Biochemist: A lone methionine sits among the lysines, leucines and aspartates in the helical part of this site. The target is the mRNA interferase RelE/StbE from Thermodesulfobacteriota, and the binder is an antibody Fv, numbered sequentially along each chain.

Target: MAYKIKYTPATLKQLSKLDKPIAKKIMDYMDDRAEHPTGAGKALKGNLKGHWRHRVGNYRVISFIDDDVLTVLVVRIGHRKNVYHK

Starting binder: VH: EVKLEESGGGLVQPGGSMKLSCVASGFDFDIYQINWVRQSPEKGLEWVAEIANIHDRIVTYYAESVKGRFTISSDKSKRSVYLQMNNLRAEDTGIYFCSLLLGDYDYWGQGTLVTVSS VL: QAVVTQESALTTSPGETVTLTCRSSTGAVLKDNDANWVQEKPDHLFTGLIGGTSDRIPGVPARFSGSLIGDKAALTITGAQTDDEAIYFCALLGRFETVFGGGTKLTVL

The two are predicted to dock like this:
Amino acid sequence: MAYKIKYTPATLKQLSKLDKPIAKKIMDYMDDRAEHPTGAGKALKGNLKGHWRHRVGNYRVISFIDDDVLTVLVVRIGHRKNVYHK
Amino acid sequence: EVKLEESGGGLVQPGGSMKLSCVASGFDFDIYQINWVRQSPEKGLEWVAEIANIHDRIVTYYAESVKGRFTISSDKSKRSVYLQMNNLRAEDTGIYFCSLLLGDYDYWGQGTLVTVSS
Amino acid sequence: QAVVTQESALTTSPGETVTLTCRSSTGAVLKDNDANWVQEKPDHLFTGLIGGTSDRIPGVPARFSGSLIGDKAALTITGAQTDDEAIYFCALLGRFETVFGGGTKLTVL
């Protein structure tokens, strides 16, 4: 069962600021989440339940997986060096 | 210098169709988030649709009020974004702007008037 | 469906500091809501002021600043000028959509 991959407008803006190879790598990884929503990601807990953290090179991608509407929503992208500067 | 120029508005009957165009210049057309926003006296500003291009990956979103009736698209070779509007209703009447809303380069065109009336 | 609420109207005087606010029906406005502020002048002349909650658009005067104050996004005009008389809209990113507020009519007397 295939999930739709959606990006918040904020994450589209983040992607637009990345070098082309990196942006492509992240989006290709997320495209694969259509058939493997969790991938090799890590489930987040507590107030982030339903969220997953993925590692793509030096970047981390936070997604929300909504099984009711079969959607993986990308909500945050960040370089691992800057993960705590939000 | 960023420029956005809308065209294609006019008078149309309910149930009719119309295609709006937005010609863009002054930025990298391989990377953009362009929005259609409309303004009416009754509803103020209303976001209609978004098209984003991220290195040839196209992403589109629509407001619930237009989903299934409107289609946003682009033509990279013409540096243009389009809004195909079908099954038009009186409530679609307004001034339609294309905009680089949301981010560091928020620029608006001058708008094109769409009037849906018998 | 999110509703974005702004003051209907505010009045200030030249030289004063005025703050416009923007609230979401779904909860506190956060950095991820990417608040945008846009100025409308006659006739339907829209000028972007602030994006990304606090990032001033190039060419926008320094008297305009954006921030989060409590649960709301805010636009602050420090040292208002008569030319700042306009309607100010905020826009917030929801999950899949952008939602505009109803606009604040700012009068400078």
């Amino acid at each position: 069962m295939a999930y739709k991959i959606k990006y918040t407008p904020a994450t589209l803006k983040q992607l637009s600021k990345l070098d082309k190879p990196i942006a492509k790598k992240i989006m290709d990884y997320m495209d694969d989440r259509a058939e493997h929503p969790t991938g090799a990601g890590k489930a987040l807990k507590g107030n982030l339940k339903g969220h997953w953290r993925h590692r793509v090179g030096n970047y981390r991608v936070i997604s929300f997986i909504d099984d009711d509407v079969l959607t993986v929503l990308v909500v945050r992208i960040g370089h691992r060096k800057n993960v705590y500067h939000k | 210098e960023v420029k956005l120029e809308e065209s294609g508005g006019g008078l149309v009957q309910p149930g009719g169709s119309m295609k709006l165009s937005c010609v863009a210049s002054g930025f990298d057309f391989d990377i953009y988030q362009i929005n259609w926003v409309r303004q009416s006296p009754e509803k103020g500003l209303e976001w209609v649709a978004e098209i984003a291009n991220i290195h040839d990956r196209i992403v589109t979103y629509y407001a619930e009020s237009v989903k299934g009736r409107f289609t946003i698209s682009s033509d990279k070779s013409k540096r243009s974004v389009y809004l195909q509007m079908n099954n038009l209703r009186a409530e679609d009447t307004g001034i339609y702007f294309c905009s680089l809303l949301l981010g560091d380069y928020d620029y608006w065109g001058q708008g094109t008037l769409v009037t849906v009336s018998s | 469906q999110a509703v974005v609420t702004q003051e209907s109207a505010l009045t200030t005087s030249p030289g004063e500091t005025v703050t416009l606010t923007c609230r979401s029906s779904t909860g506190a406005v956060l950095k991820d809501n990417d608040a945008n502020w846009v100025q409308e002048k006659p006739d339907h002349l829209f000028t972007g002021l602030i994006g990304g909650t606090s990032d001033r658009i190039p060419g926008v005067p320094a008297r305009f600043s954006g921030s989060l104050i409590g649960d709301k996004a805010a636009l602050t005009i420090t040292g208002a000028q008569t030319d700042d008389e306009a309607i100010y809209f905020c826009a917030l990113l929801g999950r899949f959509e952008t939602v505009f507020g109803g606009g604040t009519k700012l009068t400078v007397l």

Structural biologist: That is the target's Met27. All structures and outcomes here are computed, and none has been checked by experiment.

Biochemist: In the first trial, does heavy-chain R57G/light-chain L93V bind better or worse than the starting design?

Structural biologist: Worse; predicted binding drops. Arg57 in CDR-H2 lies against target Met27 and forms salt bridges with Asp28 and Asp31, while Leu93 in CDR-L3 rests on target Pro9. Shortening both leaves no reliable pose, and the blame can't be divided.

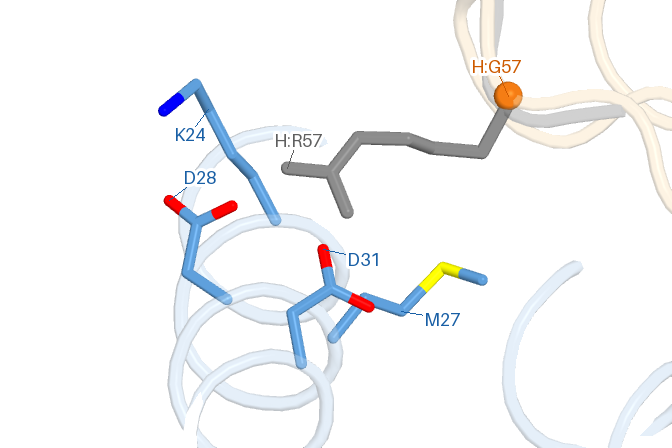
Heavy-chain R57G overlaid on the earlier pose near target Met27, Asp28 and Asp31, with the old side chain gray, the new orange and target residues blue. Only one of the repeated predictions is pictured each time, with dashes for its possible hydrogen bonds; some don't hold up in repeat predictions, and the text doesn't count them.

Biochemist: Is heavy-chain Q33Y/G103E tighter, looser or the same?

Structural biologist: Looser, by prediction. Gln33 in CDR-H1 sits against target Leu12, and Gly103 in CDR-H3 grazes target Lys13. Either larger side chain might crowd that helix, but the modelled complex is too uncertain to tell.

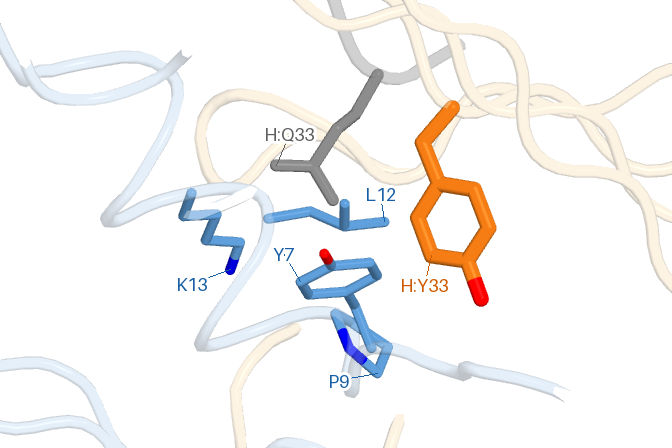
Heavy-chain Q33Y with target Tyr7, Pro9, Leu12 and Lys13.

Biochemist: Does light-chain A35V leave binding better or worse?

Structural biologist: Far better in the model, so it becomes the running best. Neither side chain at this CDR-L1 position holds a steady target contact. Elsewhere, light-chain Asp34 settles on target Ala10 and light-chain Phe96 gains a backbone hydrogen bond to target Lys6, though light-chain Arg95 eases off target Leu73. Valine may help by bracing the loops.

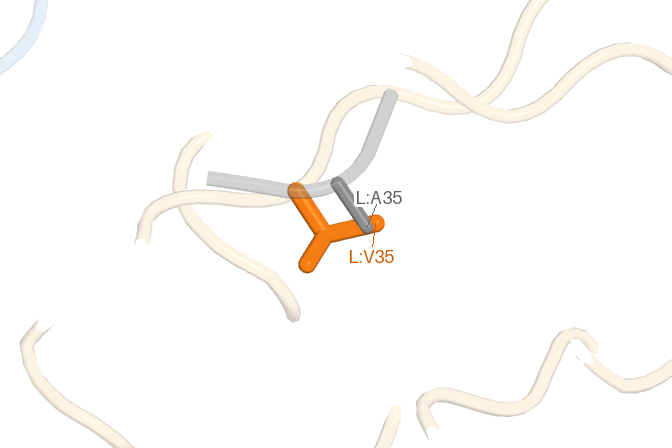
Light-chain A35V, with no target residue near enough to draw.

Biochemist: Would light-chain F96E improve on the running best?

Structural biologist: No, predicted binding drops steeply. Phe96 in CDR-L3 covers target Leu73. Glutamate makes a salt bridge with target Lys6 but gives up that packing and the backbone hydrogen bond. An ion pair apparently can't replace a ring on this hydrophobic strand surface.

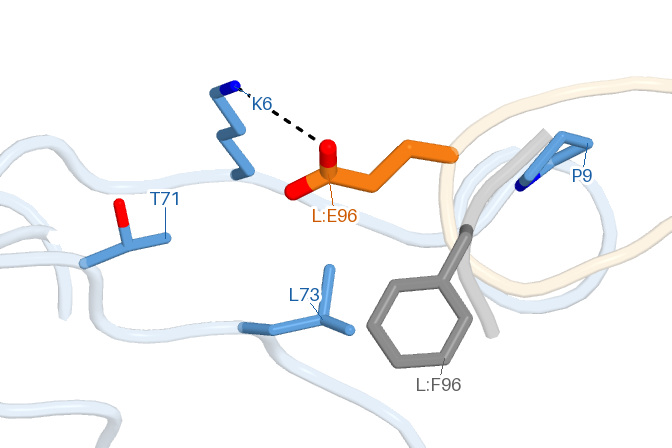
Light-chain F96E with target Lys6, Pro9, Thr71 and Leu73.

Biochemist: What's the verdict on heavy-chain G103T?

Structural biologist: Looser, as modelled. Glycine brushes target Lys13 and Lys17, and threonine brushes only Lys13. Some packing appears elsewhere, but light-chain Asp34 loses target Ala10 and its salt bridge to Lys13. Added bulk here may disturb that pairing.

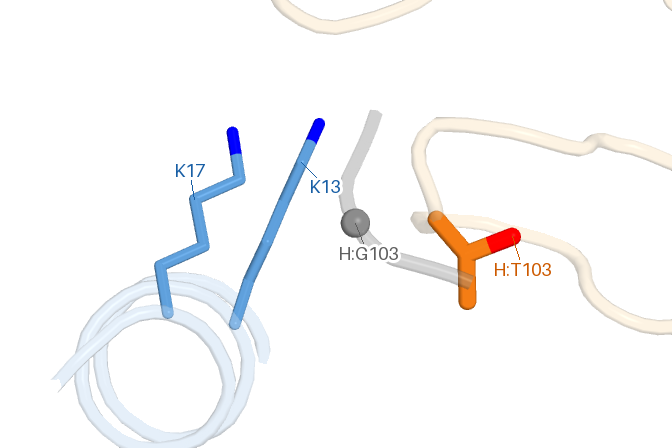
Heavy-chain G103T with target Lys13 and Lys17.

Biochemist: Is heavy-chain R57K better or worse?

Structural biologist: Far worse, computationally. Lysine keeps arginine's contacts with target Met27, Asp28 and Asp31, so the local contacts don't explain it. Elsewhere, heavy-chain His55 loses its hydrogen bond to the target's Leu18 backbone, and the contacts gained with Val35 disappear.

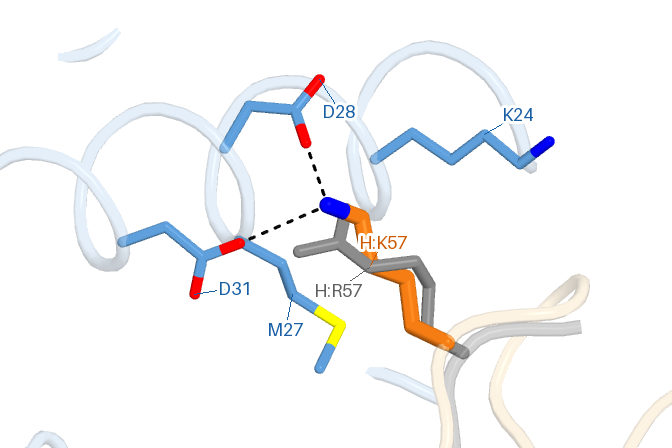
Heavy-chain R57K with target Lys24, Met27, Asp28 and Asp31.

Biochemist: Does heavy-chain A52V/D56K beat the running best?

Structural biologist: No, expected binding falls sharply. In CDR-H2, Ala52 just reaches target Leu12 and Asp56 just reaches target Lys20. The pose shifts, valine meets target Thr8, and the new lysine finds no stable partner. Heavy-chain Gln33 loses Leu12 and its hydrogen bonds to the target's Pro9 and Lys13 backbone. Either mutation could be responsible.

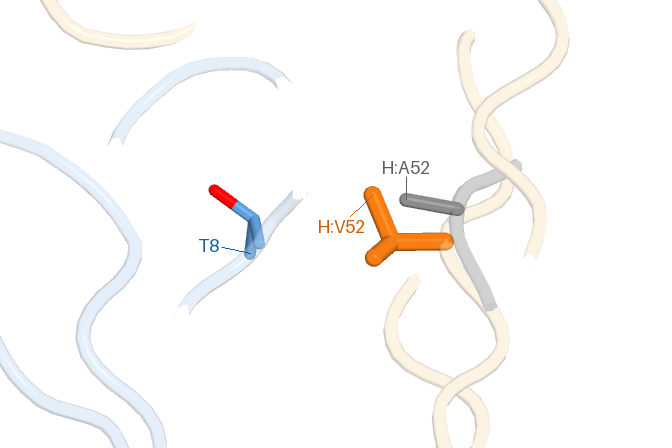
Heavy-chain A52V near target Thr8, with the old binder overlaid on the new pose.

Biochemist: Tighter or looser with light-chain R95Y?

Structural biologist: Much looser, by prediction. Arg95 in CDR-L3 skims target Thr8 and Leu73, whereas tyrosine packs against both and Val75. However, the hydrogen bonds from light-chain Phe96 to target Lys6 and heavy-chain His55 to target Leu18 vanish. The extra packing may come at the cost of the wider fit.

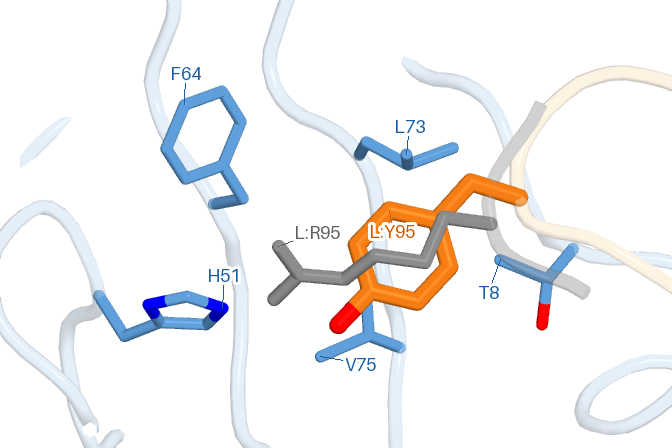
Light-chain R95Y with target Thr8, His51, Phe64, Leu73 and Val75.

Biochemist: Where does heavy-chain I31L/light-chain G94S leave binding?

Structural biologist: Far worse in the model. Leucine rests on target Ser16 as Ile31 does in CDR-H1, while serine loses the faint touch that Gly94 in CDR-L3 has on target Thr8. Heavy-chain Gln33 also loses its hydrogen bonds to the target backbone. Neither mutation can be singled out.

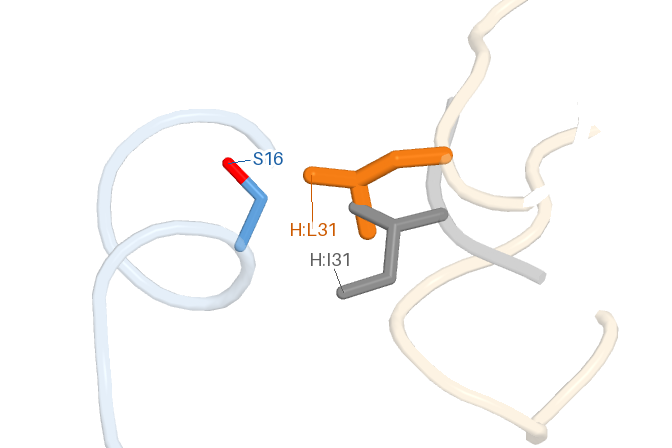
Heavy-chain I31L with target Ser16.

Biochemist: Would light-chain G94H be worth ordering?

Structural biologist: Predicted binding drops a long way. Histidine loses glycine's touch on target Thr8, and light-chain Phe96 loses its backbone bond to target Lys6. Glycine may permit a loop shape that other residues resist.

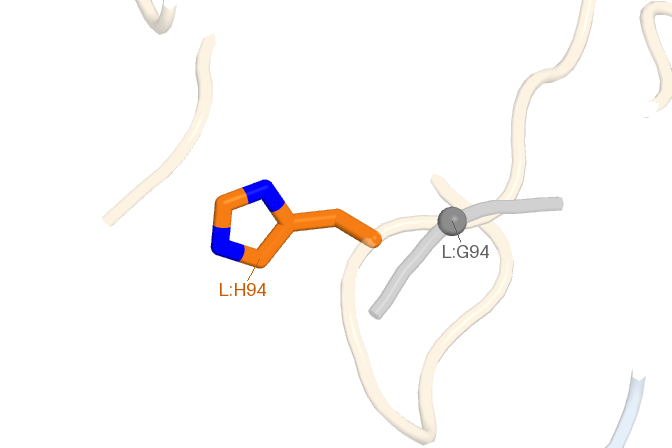
Light-chain G94H, with the old binder overlaid on the new pose and no target residue near enough to draw.

Biochemist: Your verdict on light-chain K31E/F96E?

Structural biologist: Much looser, as computed, with no dependable pose. The charge reverses at Lys31 in CDR-L1, which grazes target Lys86, and the ring on target Leu73 goes. F96E alone already fares badly, so this says little about K31E.

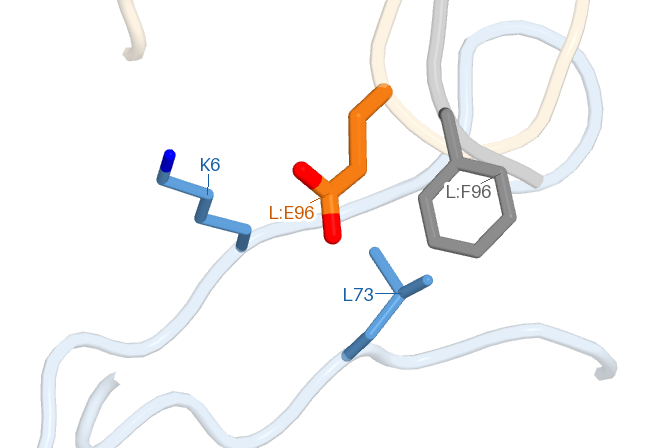
Light-chain F96E with target Lys6 and Leu73.

Biochemist: Better or worse with heavy-chain A52K/L101P?

Structural biologist: Far worse by prediction, and the binder can't be placed with confidence. Lysine puts a long, charged side chain where alanine borders target Leu12. Leu101 has no steady target contact, but proline could distort CDR-H3. Either might explain it.

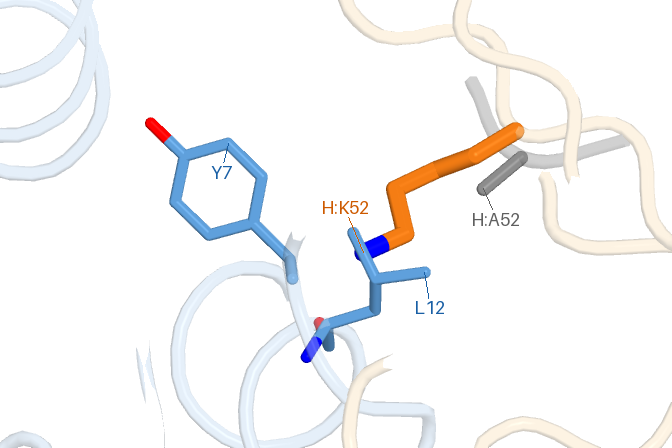
Heavy-chain A52K overlaid on the earlier pose, with target Tyr7 and Leu12.

Biochemist: Does light-chain R95L improve on the running best?

Structural biologist: No, modelled binding falls steeply, and no trustworthy pose emerges. Arginine's light touch on target Thr8 and Leu73 hardly accounts for that. Since tyrosine also fares badly, arginine's reach or charge may matter more than hydrophobic packing.

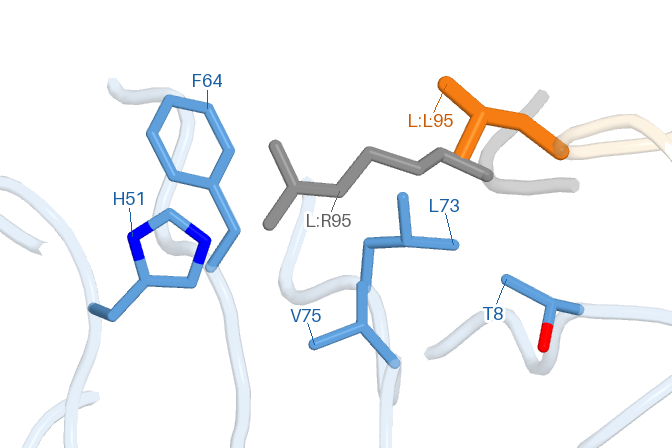
Light-chain R95L with target Thr8, His51, Phe64, Leu73 and Val75.

Biochemist: Is heavy-chain R57Y tighter or looser?

Structural biologist: Much looser in the prediction, with the pose unresolved. A ring could in principle cover target Met27, but it can't replace arginine's salt bridges to Asp28 and Asp31. Given the lysine result, both charge and shape probably count.

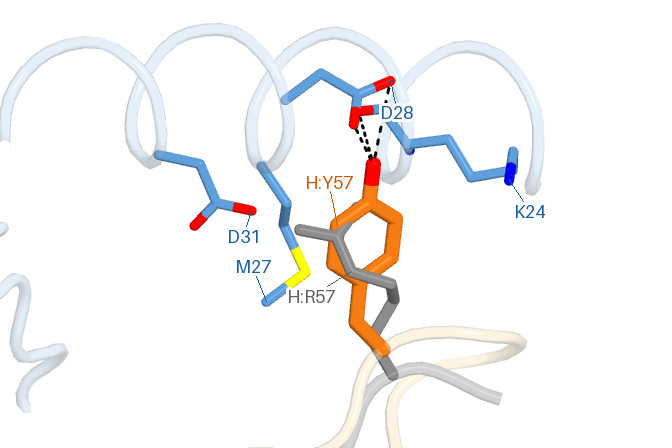
Heavy-chain R57Y with target Lys24, Met27, Asp28 and Asp31.

Biochemist: Is light-chain S54K/F96Y better or worse?

Structural biologist: Far better in the model, and both mutations join Val35 in the running best. Tyr96 keeps phenylalanine's contacts with target Lys6 and Leu73 and adds a hydrogen bond to Asp66. Light-chain Arg95 now packs against target Thr8, Leu73 and Val75, although heavy-chain Gln33 loses its bond to target Lys13 and light-chain Asp34 leaves target Ala10. Position 54 in CDR-L2 has no steady target contact before or after. The tyrosine hydroxyl is a plausible cause, but its effect isn't isolated.

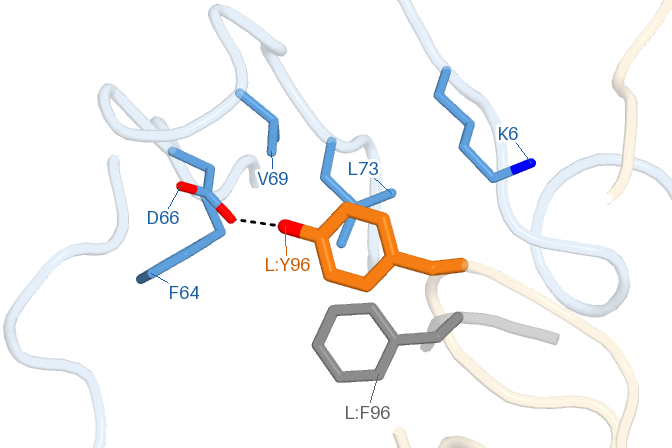
Light-chain F96Y with target Lys6, Phe64, Asp66, Val69 and Leu73.

Biochemist: How does heavy-chain R57K fare on this background?

Structural biologist: Predicted binding drops sharply. Lysine again keeps target Met27, Asp28 and Asp31, and heavy-chain His55 again loses its bond to target Leu18, this time gaining contact with Lys24. Arginine's broad guanidinium group may hold CDR-H2 in a position that lysine can't.

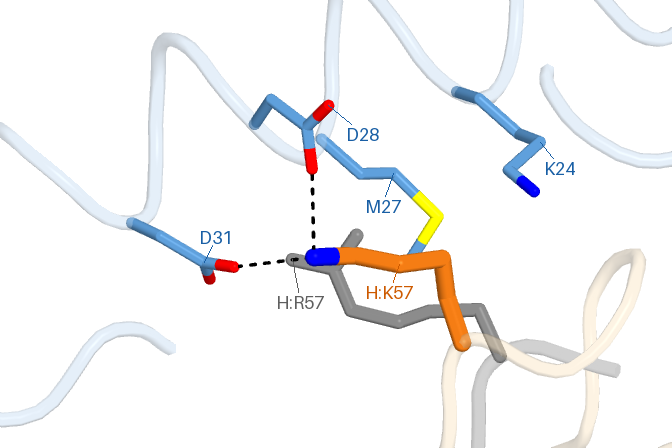
Heavy-chain R57K with target Lys24, Met27, Asp28 and Asp31.

Biochemist: And the verdict on heavy-chain D104Q?

Structural biologist: Much looser, as modelled. Asp104 in CDR-H3 forms a salt bridge with target Lys13, while neutral glutamine only grazes Lys13 and Lys17. This basic patch seems to need a negative partner.

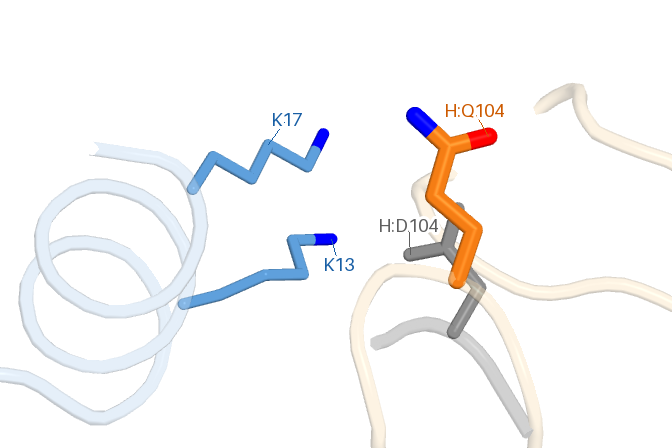
Heavy-chain D104Q with target Lys13 and Lys17.

Biochemist: Does light-chain Y96K leave binding better or worse?

Structural biologist: Far worse, by prediction. Tyrosine's contacts with target Lys6, Asp66 and Leu73 all go, and lysine makes no lasting replacement. As with glutamate, a flexible, charged side chain seems a poor substitute for the ring.

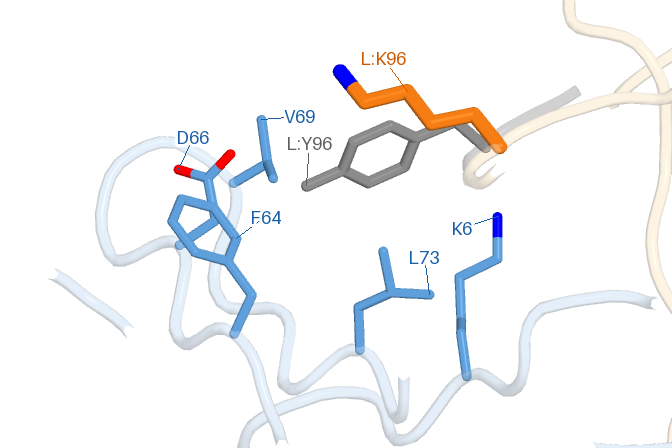
Light-chain Y96K with target Lys6, Phe64, Asp66, Val69 and Leu73.

Biochemist: Which design is best overall?

Structural biologist: The one with light-chain A35V/S54K/F96Y. Its interface is confidently modelled, and its predicted binding is far better than at the start.

Final binder: VH: EVKLEESGGGLVQPGGSMKLSCVASGFDFDIYQINWVRQSPEKGLEWVAEIANIHDRIVTYYAESVKGRFTISSDKSKRSVYLQMNNLRAEDTGIYFCSLLLGDYDYWGQGTLVTVSS VL: QAVVTQESALTTSPGETVTLTCRSSTGAVLKDNDVNWVQEKPDHLFTGLIGGTKDRIPGVPARFSGSLIGDKAALTITGAQTDDEAIYFCALLGRYETVFGGGTKLTVL

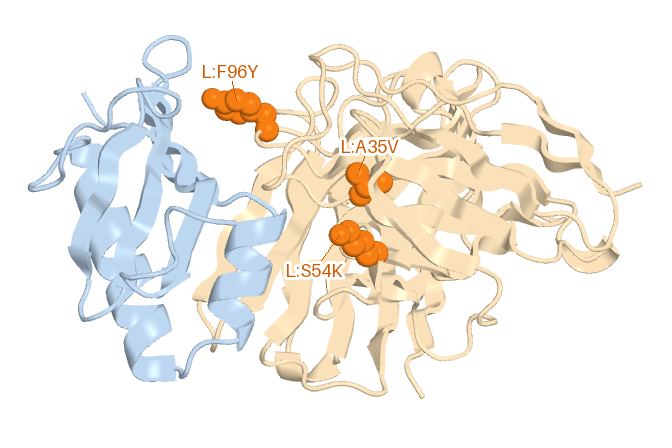
The whole final complex, with the target pale blue, the binder pale orange and side chains that differ from the start as orange spheres.

Biochemist: So what does this target want from a binder?

Structural biologist: On the helices, the predictions favor heavy-chain Arg57 across target Met27, Asp28 and Asp31, and acidic partners for target Lys13, supplied by heavy-chain Asp104 and light-chain Asp34. Heavy-chain Gln33, Ala52, Ile54 and Val59 form a largely hydrophobic seat for target Leu12 and its neighbors, while heavy-chain His55 bonds to the target's Leu18 backbone.

On the strands, they favor an aromatic ring at light-chain 96 over target Leu73, with tyrosine also reaching Asp66. Beside it belongs light-chain Arg95, which in the final model hydrogen-bonds to target His51. Light-chain Val35 appears to help indirectly.

They argue against replacing either arginine, even with lysine at heavy-chain 57, neutralizing heavy-chain Asp104, putting a charge at light-chain 96, or enlarging the glycines at heavy-chain 103 and light-chain 94. A new local contact often comes with losses elsewhere, so judge each mutation by the whole interface.